Designing a minibinder against the thioesterase THEM4

A methionine on a strand gave this site its character, offering a flexible, greasy side chain next to a glutamate. Elsewhere on the site lay valines, a run of lysines and arginines, and a proline leading into a helix. The target was acyl-coenzyme A thioesterase THEM4 from Chloroflexota, possibly one domain of it. Every structure and binding effect we will discuss was inferred by computation, and none was observed in an experiment.

The target sequence: MEKLPSGSECFVCGRDNPFGLKMFFYREAKGSCFSNVTIPEQYQSYPGVTHGGVVAAILDEASGRAINADPDLFMVTMELTVRYRRPVPIEQPLKVVGTLLKRRGKVATAKGELFDPDGNLLAESSGMFVDLPQEQQAQMLEGMEGWRVYPDEE

The starting binder, 63 residues long: MKPTYKIKIILRDYDGDDVTVRVIEVGEFYTEDEAEEYKEEFEDFFADEKDRDFFVSVLKFTR

The two are predicted to dock like this:
């Protein structure tokens, strides 16, 4: 099992974003990743239910992270389709799984799946992603101070 | 000042008699060569997919 890097200011993984979810991502096999999250009440829409946009952010992050073996190869989401199967509760442990579907050249497709503790599928995504151009890759890494693997305890 | 470029992708997905059409735009690119490179990457990506037709074009924008 490999722990993946986290950023500083990303809403999903950023360690220093006071409004972020501070999620850690892990890889057990090529082409997949997962994270556990308990969504705080500040991100509800209706009482007890997570805002659909927050769900989408979680699915997008997990999808993109499943694609590359090298976590320092950055991609841009071109399209993300989300299907909401059941209400996504706040303040409950959830698991998100990202899965690579196809990777060829600079283009990839991946899916995301969000589960409750009983294994029920709450929401899922399908996305298409493209590599950042080479010049932008270097600029992005340079601008991402704090991009590294962090210990589980903070 | 300098022109920018986008890639427009039209996908037709067939499921029996049904067809779904999607249009995706990717950009911006700051050189024509880079845009053409990505156009080729998308064409290569879609080329081996059955039940899907695709059309990929580079669009140039000035200003």
């Amino acid at each position: 099992m490999e722990k993946l890097p986290s950023g500083s200011e990303c809403f999903v993984c950023g360690r220093d974003n006071p409004f972020g979810l501070k999620m850690f991502f892990y890889r057990e096999a090529k082409g997949s990743c997962f994270s556990n999250v308990t969504i705080p009440e500040q991100y509800q829409s209706y009482p007890g239910v997570t805002h659909g946009g927050v769900v989408a952010a979680i699915l997008d992050e997990a999808s993109g992270r499943a694609i590359n073996a090298d976590p320092d190869l950055f991609m841009v989401t071109m399209e993300l389709t989300v299907r909401y199967r059941r209400p996504v509760p706040i303040e409950q442990p959830l698991k998100v799984v990202g899965t690579l579907l196809k990777r060829r050249g600079k283009v990839a497709t991946a899916k995301g799946e969000l589960f409750d503790p009983d294994g029920n599928l709450l929401a899922e995504s399908s996305g298409m992603f493209v590599d950042l151009p080479q010049e932008q890759q270097a600029q992005m890494l340079e601008g991402m101070e704090g991009w590294r693997v962090y210990p589980d305890e903070e | 000042m300098k022109p920018t470029y986008k890639i427009k992708i039209i996908l037709r997905d067939y499921d029996g008699d049904d067809v779904t059409v999607r249009v995706i735009e990717v950009g911006e690119f700051y050189t024509e060569d880079e845009a053409e490179e990505y156009k080729e990457e998308f064409e290569d990506f879609f080329a081996d997919e059955k039940d899907r037709d695709f059309f990929v074009s580079v669009l140039k924008f000035t200003r």

At the outset, the binder's second strand met the target's Met78 and Glu79, while its first helix lay across the region from Lys102 to Thr109 and reached Pro133. In each round, a script made a few swaps in the running best binder. As we go, residues numbered up to 63 belong to the binder, and higher numbers to the target.

Round 1. We began with E34Y+F45G. Glu34 had rested against the target's Pro133. Phe45 had nestled among Lys102, Arg104, Val107, Ala108 and Thr109, with a backbone hydrogen bond to Lys102. The variant was predicted to underperform the starting design by a wide margin. It could not be placed on the target with confidence. Glycine removes the ring and loosens a helix, a plausible cause, though Tyr34 may have contributed.

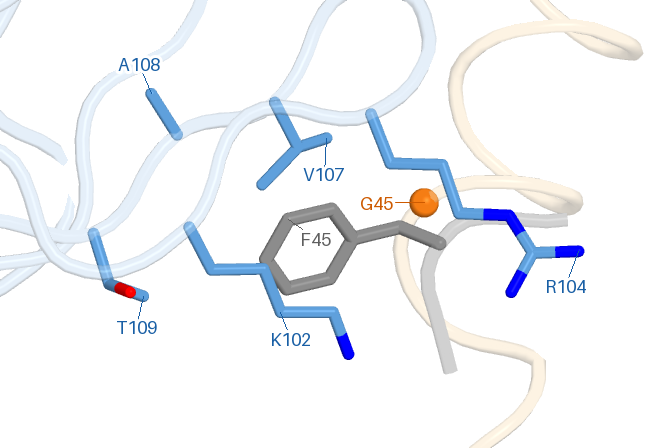
F45G beside the target's Lys102, Arg104, Val107, Ala108 and Thr109, with the old side chain in gray, the new in orange and target residues in blue, as in the other close-ups. Only one of the repeated predictions is pictured each time, with dashes for its possible hydrogen bonds; the discussion ignores those that don't recur across predictions.

Round 2. Next came E34T+A47K. Glu34 had touched Pro133, and Ala47, in a loop, had no lasting contact. Predicted engagement with the target intensified, and this became the running best. Thr34 still met Pro133, Phe29 joined it, and Tyr38 gained a hydrogen bond to the Leu132 backbone. A small, uncharged neighbor may suit the proline better. Lys47 sat near the like-charged Arg104, hardly an obvious help, but the swaps were not tested apart.

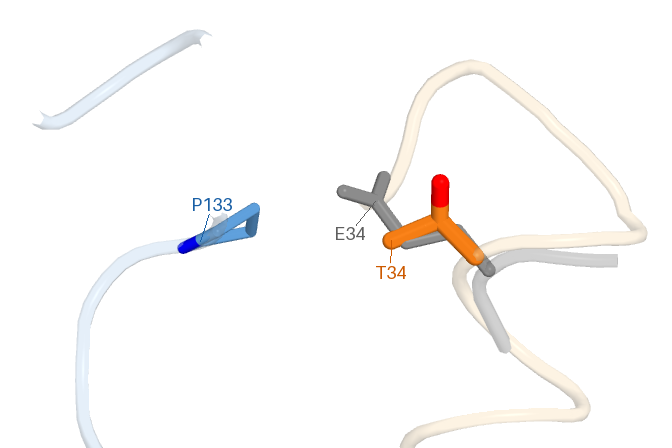
E34T next to the target's Pro133.

Round 3. In I24V+E37L+F45L, Ile24 had leaned on Met78, Glu37 had grazed Lys106, and Phe45 had occupied its niche by Val107. The result was expected to be a far poorer binder than the running best. No reliable pose emerged. Leucine is hydrophobic but lacks the ring's broad face, which may have mattered, as may either companion swap.

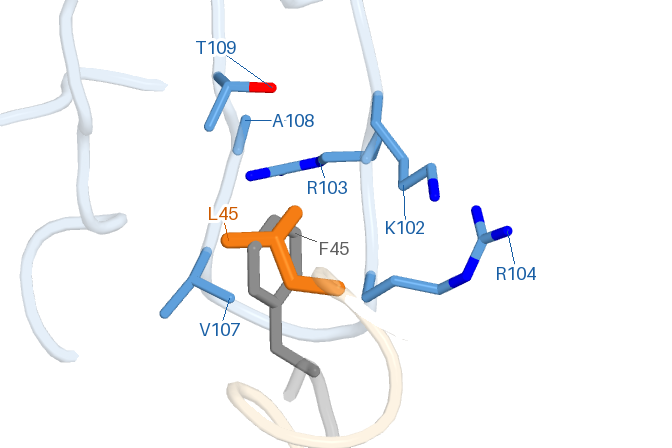
F45L among the target's Lys102, Arg103, Arg104, Val107, Ala108 and Thr109.

Round 4. With I24F+F29Y, the residues replaced had touched Met78 and Pro133, respectively. By the model's reckoning, the variant was a stronger binder, and both swaps were carried forward. Phe24 only brushed Met78 and Glu79, while Tyr29 stayed against Pro133. Aromatic rings generally pair well with methionine and proline, but these modest contact changes did not reveal which swap helped.

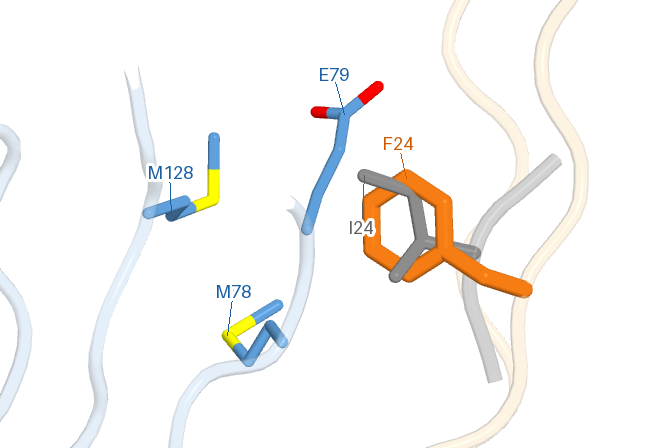
I24F near the target's Met78, Glu79 and Met128.

Round 5. M1G+I7V+E40R changed residues at the binder's tip, first strand and first helix, none in regular contact with the target. The swaps were predicted to improve binding, giving a new running best. Their replacements also stayed clear of the target, so contacts did not explain the gain.

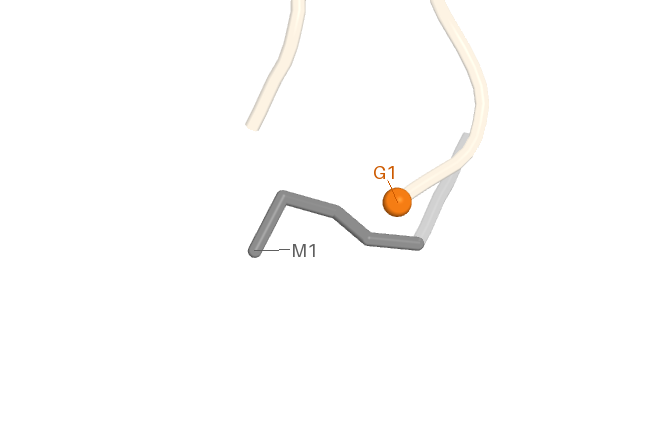
M1G, with no target residue close enough to draw.

Round 6. We then had Y29K+K47D. Tyr29 had lain against Pro133, and Lys47 had skimmed Arg104. The pair was computed to fall far short of the running best. Its position on the target became uncertain. Aspartate should be comfortable near an arginine, so suspicion fell more on losing the ring beside the proline.

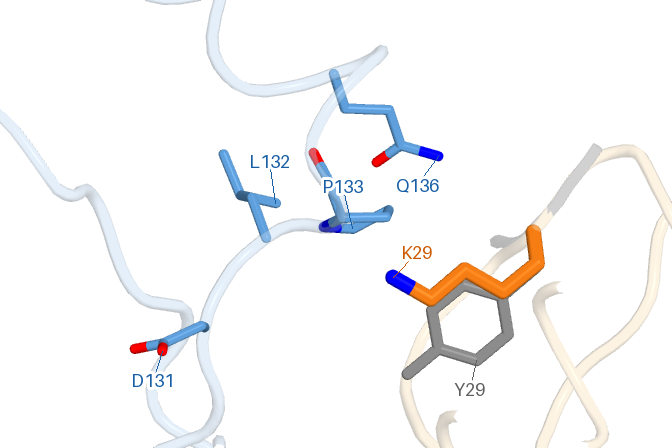
Y29K, laid onto the earlier design's pose, with the target's Asp131, Leu132, Pro133 and Gln136.

Round 7. In R22W+F45I, Arg22 had formed a salt bridge with Glu79, and Phe45 had sat between Lys102 and Thr109. Modelled engagement faded sharply. There was no trustworthy pose to inspect. Tryptophan cannot supply the charge, and branched isoleucine is a poor copy of a flat ring, so either loss could have been responsible.

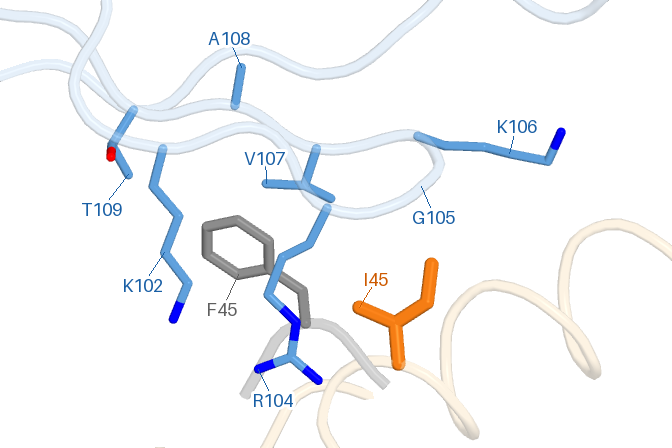
F45I beside the target's Lys102, the stretch from Arg104 to Ala108, and Thr109.

Round 8. The swaps were L11M+E41Q. Leu11 had no stable contact, while Glu41 had pressed against Lys106 and hydrogen-bonded to its backbone. This was predicted to be a poorer binder than the running best. Yet Gln41 kept both interactions, Met11 made none, and Ile9 gained contact with Met78. The contacts offered no explanation; lost charge near the lysine or altered packing within the binder were possibilities.

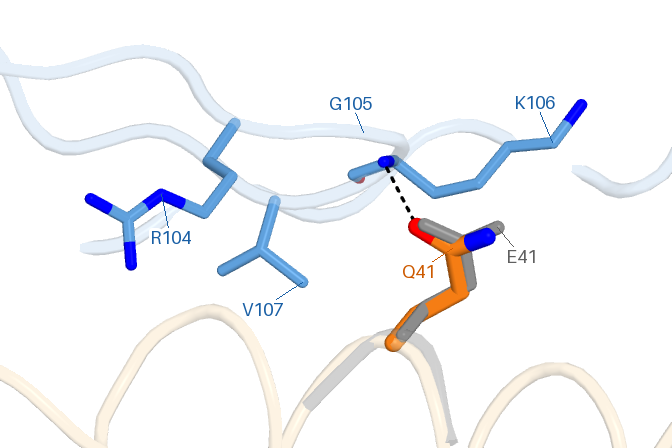
E41Q with the target's Arg104, Gly105, Lys106 and Val107.

Round 9. Then came F24I+E28T+E49D. In the running best, Phe24 covered Met78 and Glu79, Glu28's backbone bonded to Gln136, and Glu49 paired with Lys102. The model judged the variant a weaker binder. Thr28 and Asp49 preserved their interactions, but Ile24 reached only Met78, and Tyr30 let go of Glu135 and Gln139. Reduced coverage at position 24 may have contributed.

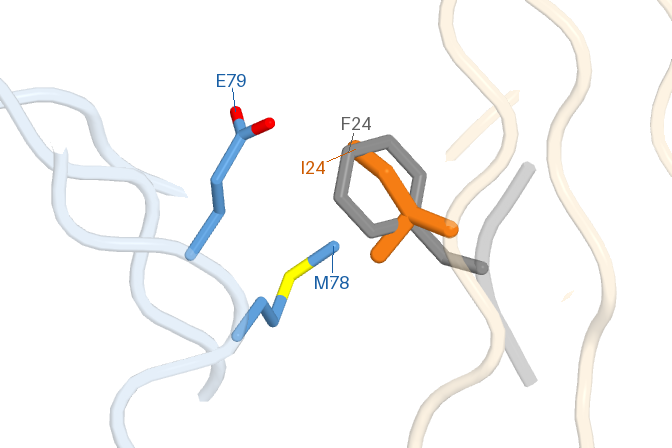
F24I against the target's Met78 and Glu79.

Round 10. Y38E+F42I altered the middle of the helix. Tyr38 had touched Lys106, Val130 and Pro133 and hydrogen-bonded to the backbones of Asp131 and Leu132. Phe42 had contacted Met78, Val107 and Val130. The swaps were predicted to weaken binding greatly. The model found no convincing placement. Removing both rings probably left a hydrophobic patch poorly covered, with a charge where it was unwelcome.

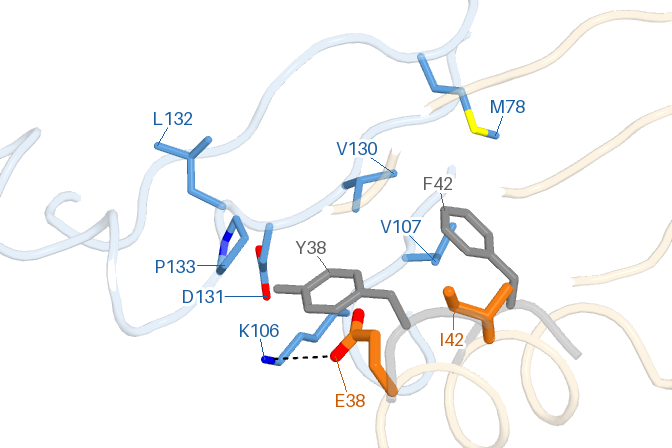
Y38E+F42I facing the target's Met78, Lys106, Val107 and Val130 through Pro133.

Round 11. In F24I+E41H, Phe24 had spanned Met78 and Glu79, and Glu41 had held Lys106. This combination was expected to underperform the running best. Ile24 touched both of the old partners, while His41 stayed against Lys106 without the backbone hydrogen bond. That bond or the ring at position 24 might have been missed, but the two could not be separated.

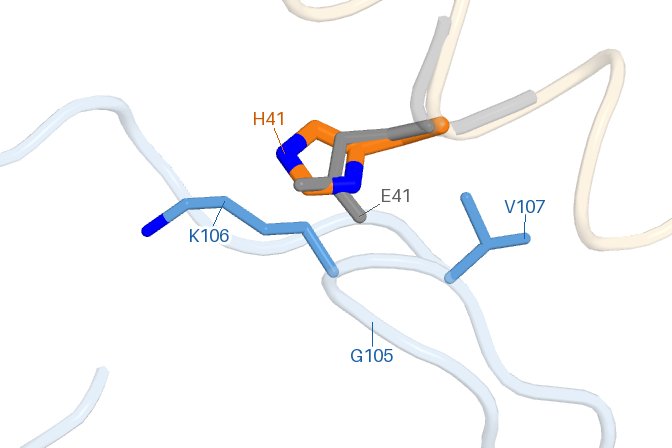
E41H by the target's Gly105, Lys106 and Val107.

Round 12. I9E+F24A involved both strands, where Ile9 had lightly touched Met78 and Phe24 had lain over it and Glu79. Computed engagement dropped steeply. Neither new residue held a contact, and Arg22 no longer nestled against Glu79, although Asp48 gained a salt bridge to Lys102. The added ion pair apparently could not make up for stripping hydrophobic cover from the methionine.

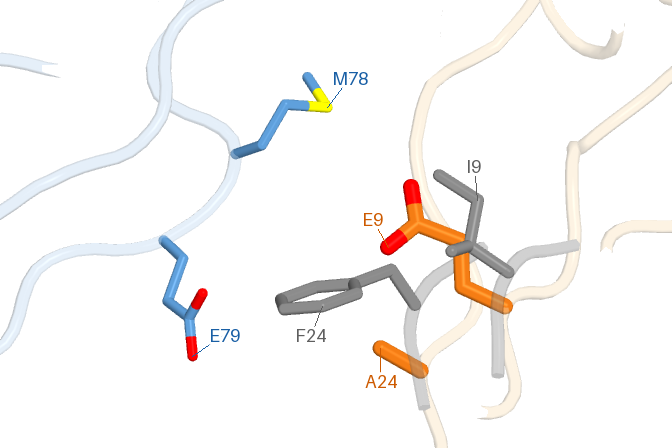
F24A+I9E near the target's Met78 and Glu79.

Round 13. For E28P+D33A+E49D, Glu28 had bonded through its backbone to Gln136, Asp33 had no regular partner, and Glu49 had bridged to Lys102. The variant was predicted to be on par with the running best, which stayed in place. Pro28 and Asp49 kept those bonds, suggesting that neither needed glutamate specifically. Tyr30 lost Glu135 and Gln139, perhaps offset by a new hydrogen bond from Thr34 to Glu135.

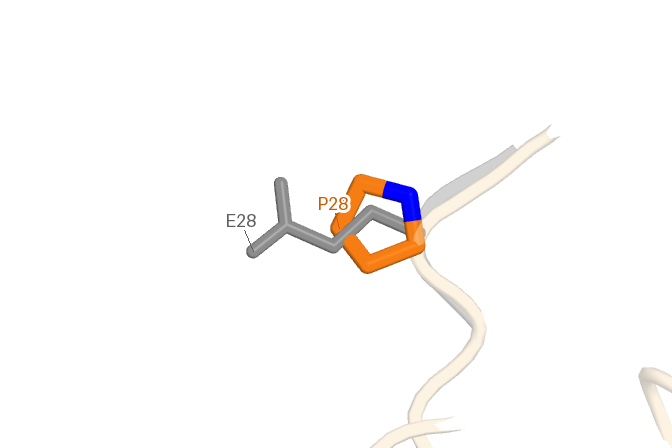
E28P, with no target residue near enough to be shown.

Round 14. Next was Y30I+E49D. Tyr30 had rested on Glu135 and Gln136 and hydrogen-bonded to Gln139, while Glu49 had paired with Lys102. By the model's estimate, this was a much weaker binder. Asp49 kept the salt bridge, but Ile30 lost touch with the target, and neighboring Glu28 and Tyr29 came away too, as did Arg22's packing against Glu79. Since E49D had been tolerated in round 13, the likelier cause was losing a tyrosine that steadied this loop.

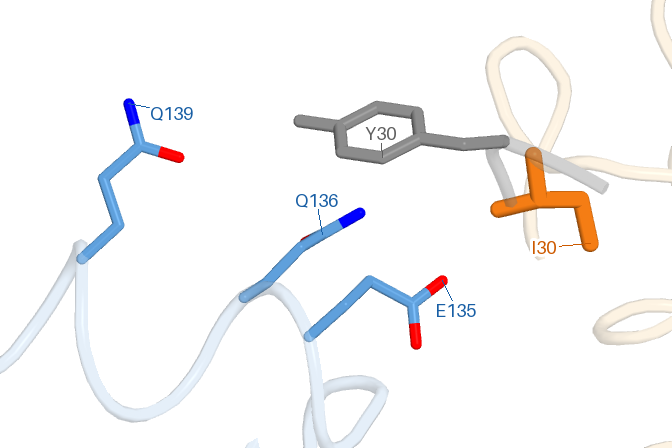
Y30I opposite the target's Glu135, Gln136 and Gln139.

Round 15. Y29Q+E41A replaced the ring beside Pro133 and the glutamate bonded to Lys106. The swaps were computed to weaken binding severely. Gln29 made no lasting contact, and Ala41 touched Lys106 without a hydrogen bond. Tyr30 traded Glu135 and Gln136 for Pro133, and Glu28 lost its bond. As in round 6, the loop seemed to need a ring at position 29, although alanine may have added to the cost.

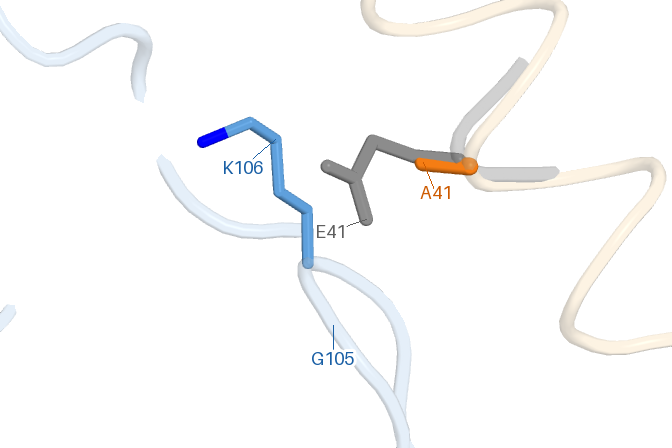
E41A alongside the target's Gly105 and Lys106.

Round 16. In E41Y+K47D, Glu41 had gripped Lys106, and Lys47 had just reached Arg104. The pair was predicted to roughly match the running best and was not kept. Tyr41 lay against Lys106 with no hydrogen bond, Asp47 had no stable contact, and Asp48 bridged to Lys102. Glu41's charge and bond were therefore dispensable here, perhaps because the ring or the extra salt bridge compensated.

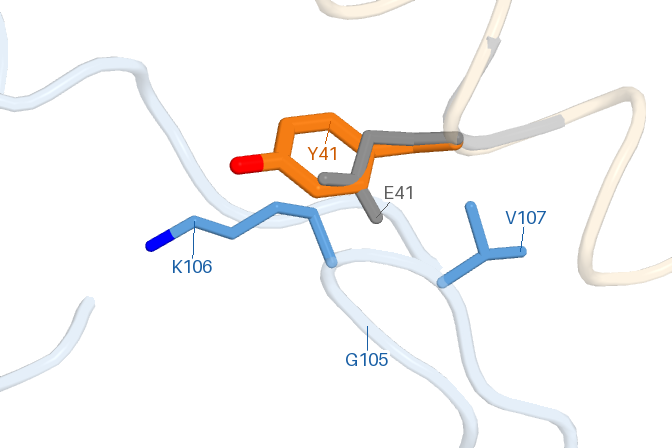
E41Y near the target's Gly105, Lys106 and Val107.

Round 17. F24N+V26L changed strand residues that had both contacted Met78, with Phe24 also reaching Glu79. Predicted engagement faded. Asn24 touched only Met78, Leu26 turned to Val130, and Glu28 and Tyr29 lost their partners. A small polar residue probably covered the methionine less well, and the larger leucine may have nudged the adjacent loop.

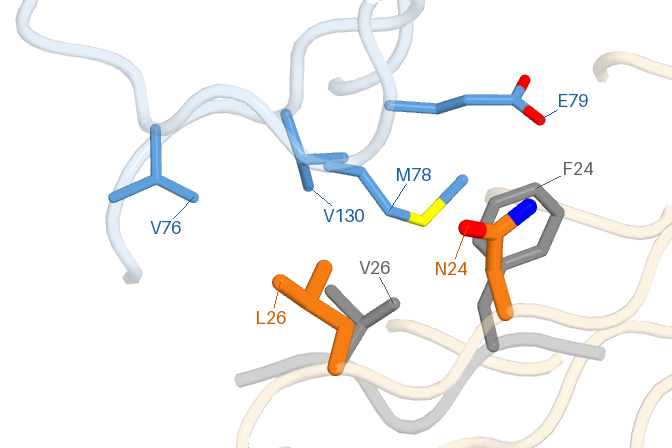
F24N+V26L with the target's Val76, Met78, Glu79 and Val130.

Round 18. With V23T+Y29F+R40K, only Tyr29 had been in steady contact, at Pro133. The variant was expected to be a poorer binder than the running best. Phe29 kept that contact, Thr23 and Lys40 made none, and Asp44 stopped leaning on Arg104. These small changes did not settle the cause, so the missing hydroxyl could not be singled out.

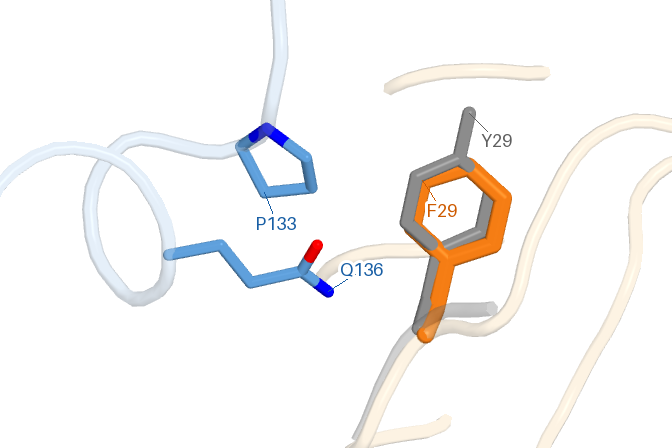
Y29F beside the target's Pro133 and Gln136.

Round 19. In F24W+E41V, Phe24 had covered Met78 and Glu79, and Glu41 had bonded to Lys106. The model rated the variant a weaker binder. Trp24 touched Met78 and Met128 and hydrogen-bonded to Glu79, but Arg22 lost its packing there. Val41 met Lys106 without the bond. The bigger ring may have crowded Arg22, or valine, a poor helix former, may have cancelled any benefit.

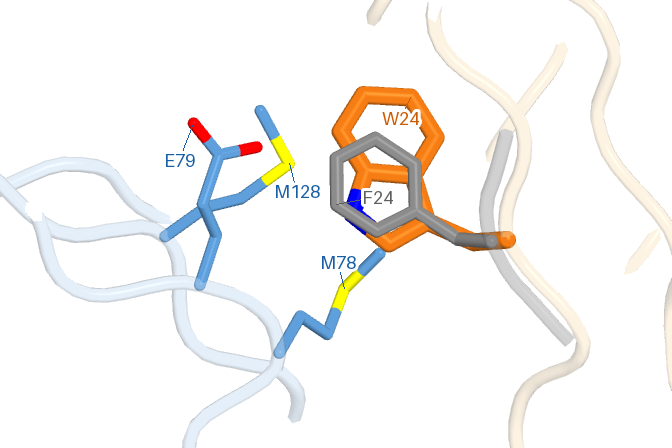
F24W among the target's Met78, Glu79 and Met128.

The overall best was the design from round 5, carrying M1G+I7V+I24F+F29Y+E34T+E40R+A47K. It was predicted to bind far better than the start, with a confidently modelled interface.

The final sequence: GKPTYKVKIILRDYDGDDVTVRVFEVGEYYTEDTAEEYKREFEDFFKDEKDRDFFVSVLKFTR

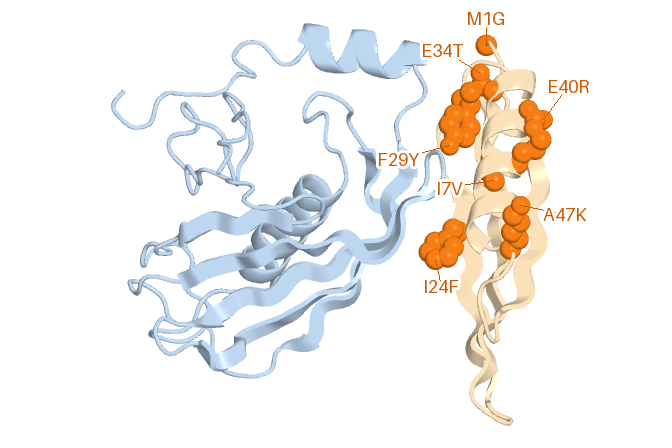
The whole final complex, with the target in pale blue, the binder in pale orange and side chains that differ from the start as orange spheres.

So what did this target want? Since swaps always came in groups, each preference remained an inference. The predictions favored an aromatic face on the binder's helix: Tyr38 against the target's Val130 and Pro133, with hydrogen bonds to the nearby backbone, Phe42 over Met78 and Val107, and Phe45 in the niche between Lys102 and Thr109. Phe46, against Met128, went untested. On the strand, they favored phenylalanine at position 24 and kept Val26, both covering Met78. In the loop, they favored rings at positions 29 and 30, tyrosines in the best design, facing Pro133 and the target's helix, with a small, uncharged Thr34 nearby.

Around that core, the best design paired Arg22 with Glu79 and Glu49 with Lys102, where aspartate could also serve. Glu41 suited Lys106, and only a tyrosine variant kept pace with it. Position 28 bonded through its backbone and appeared more forgiving.

The predictions argued against trading the interface rings for small, aliphatic or charged side chains, against uncovering Met78, and against counting on an extra salt bridge or hydrogen bond to repay lost packing.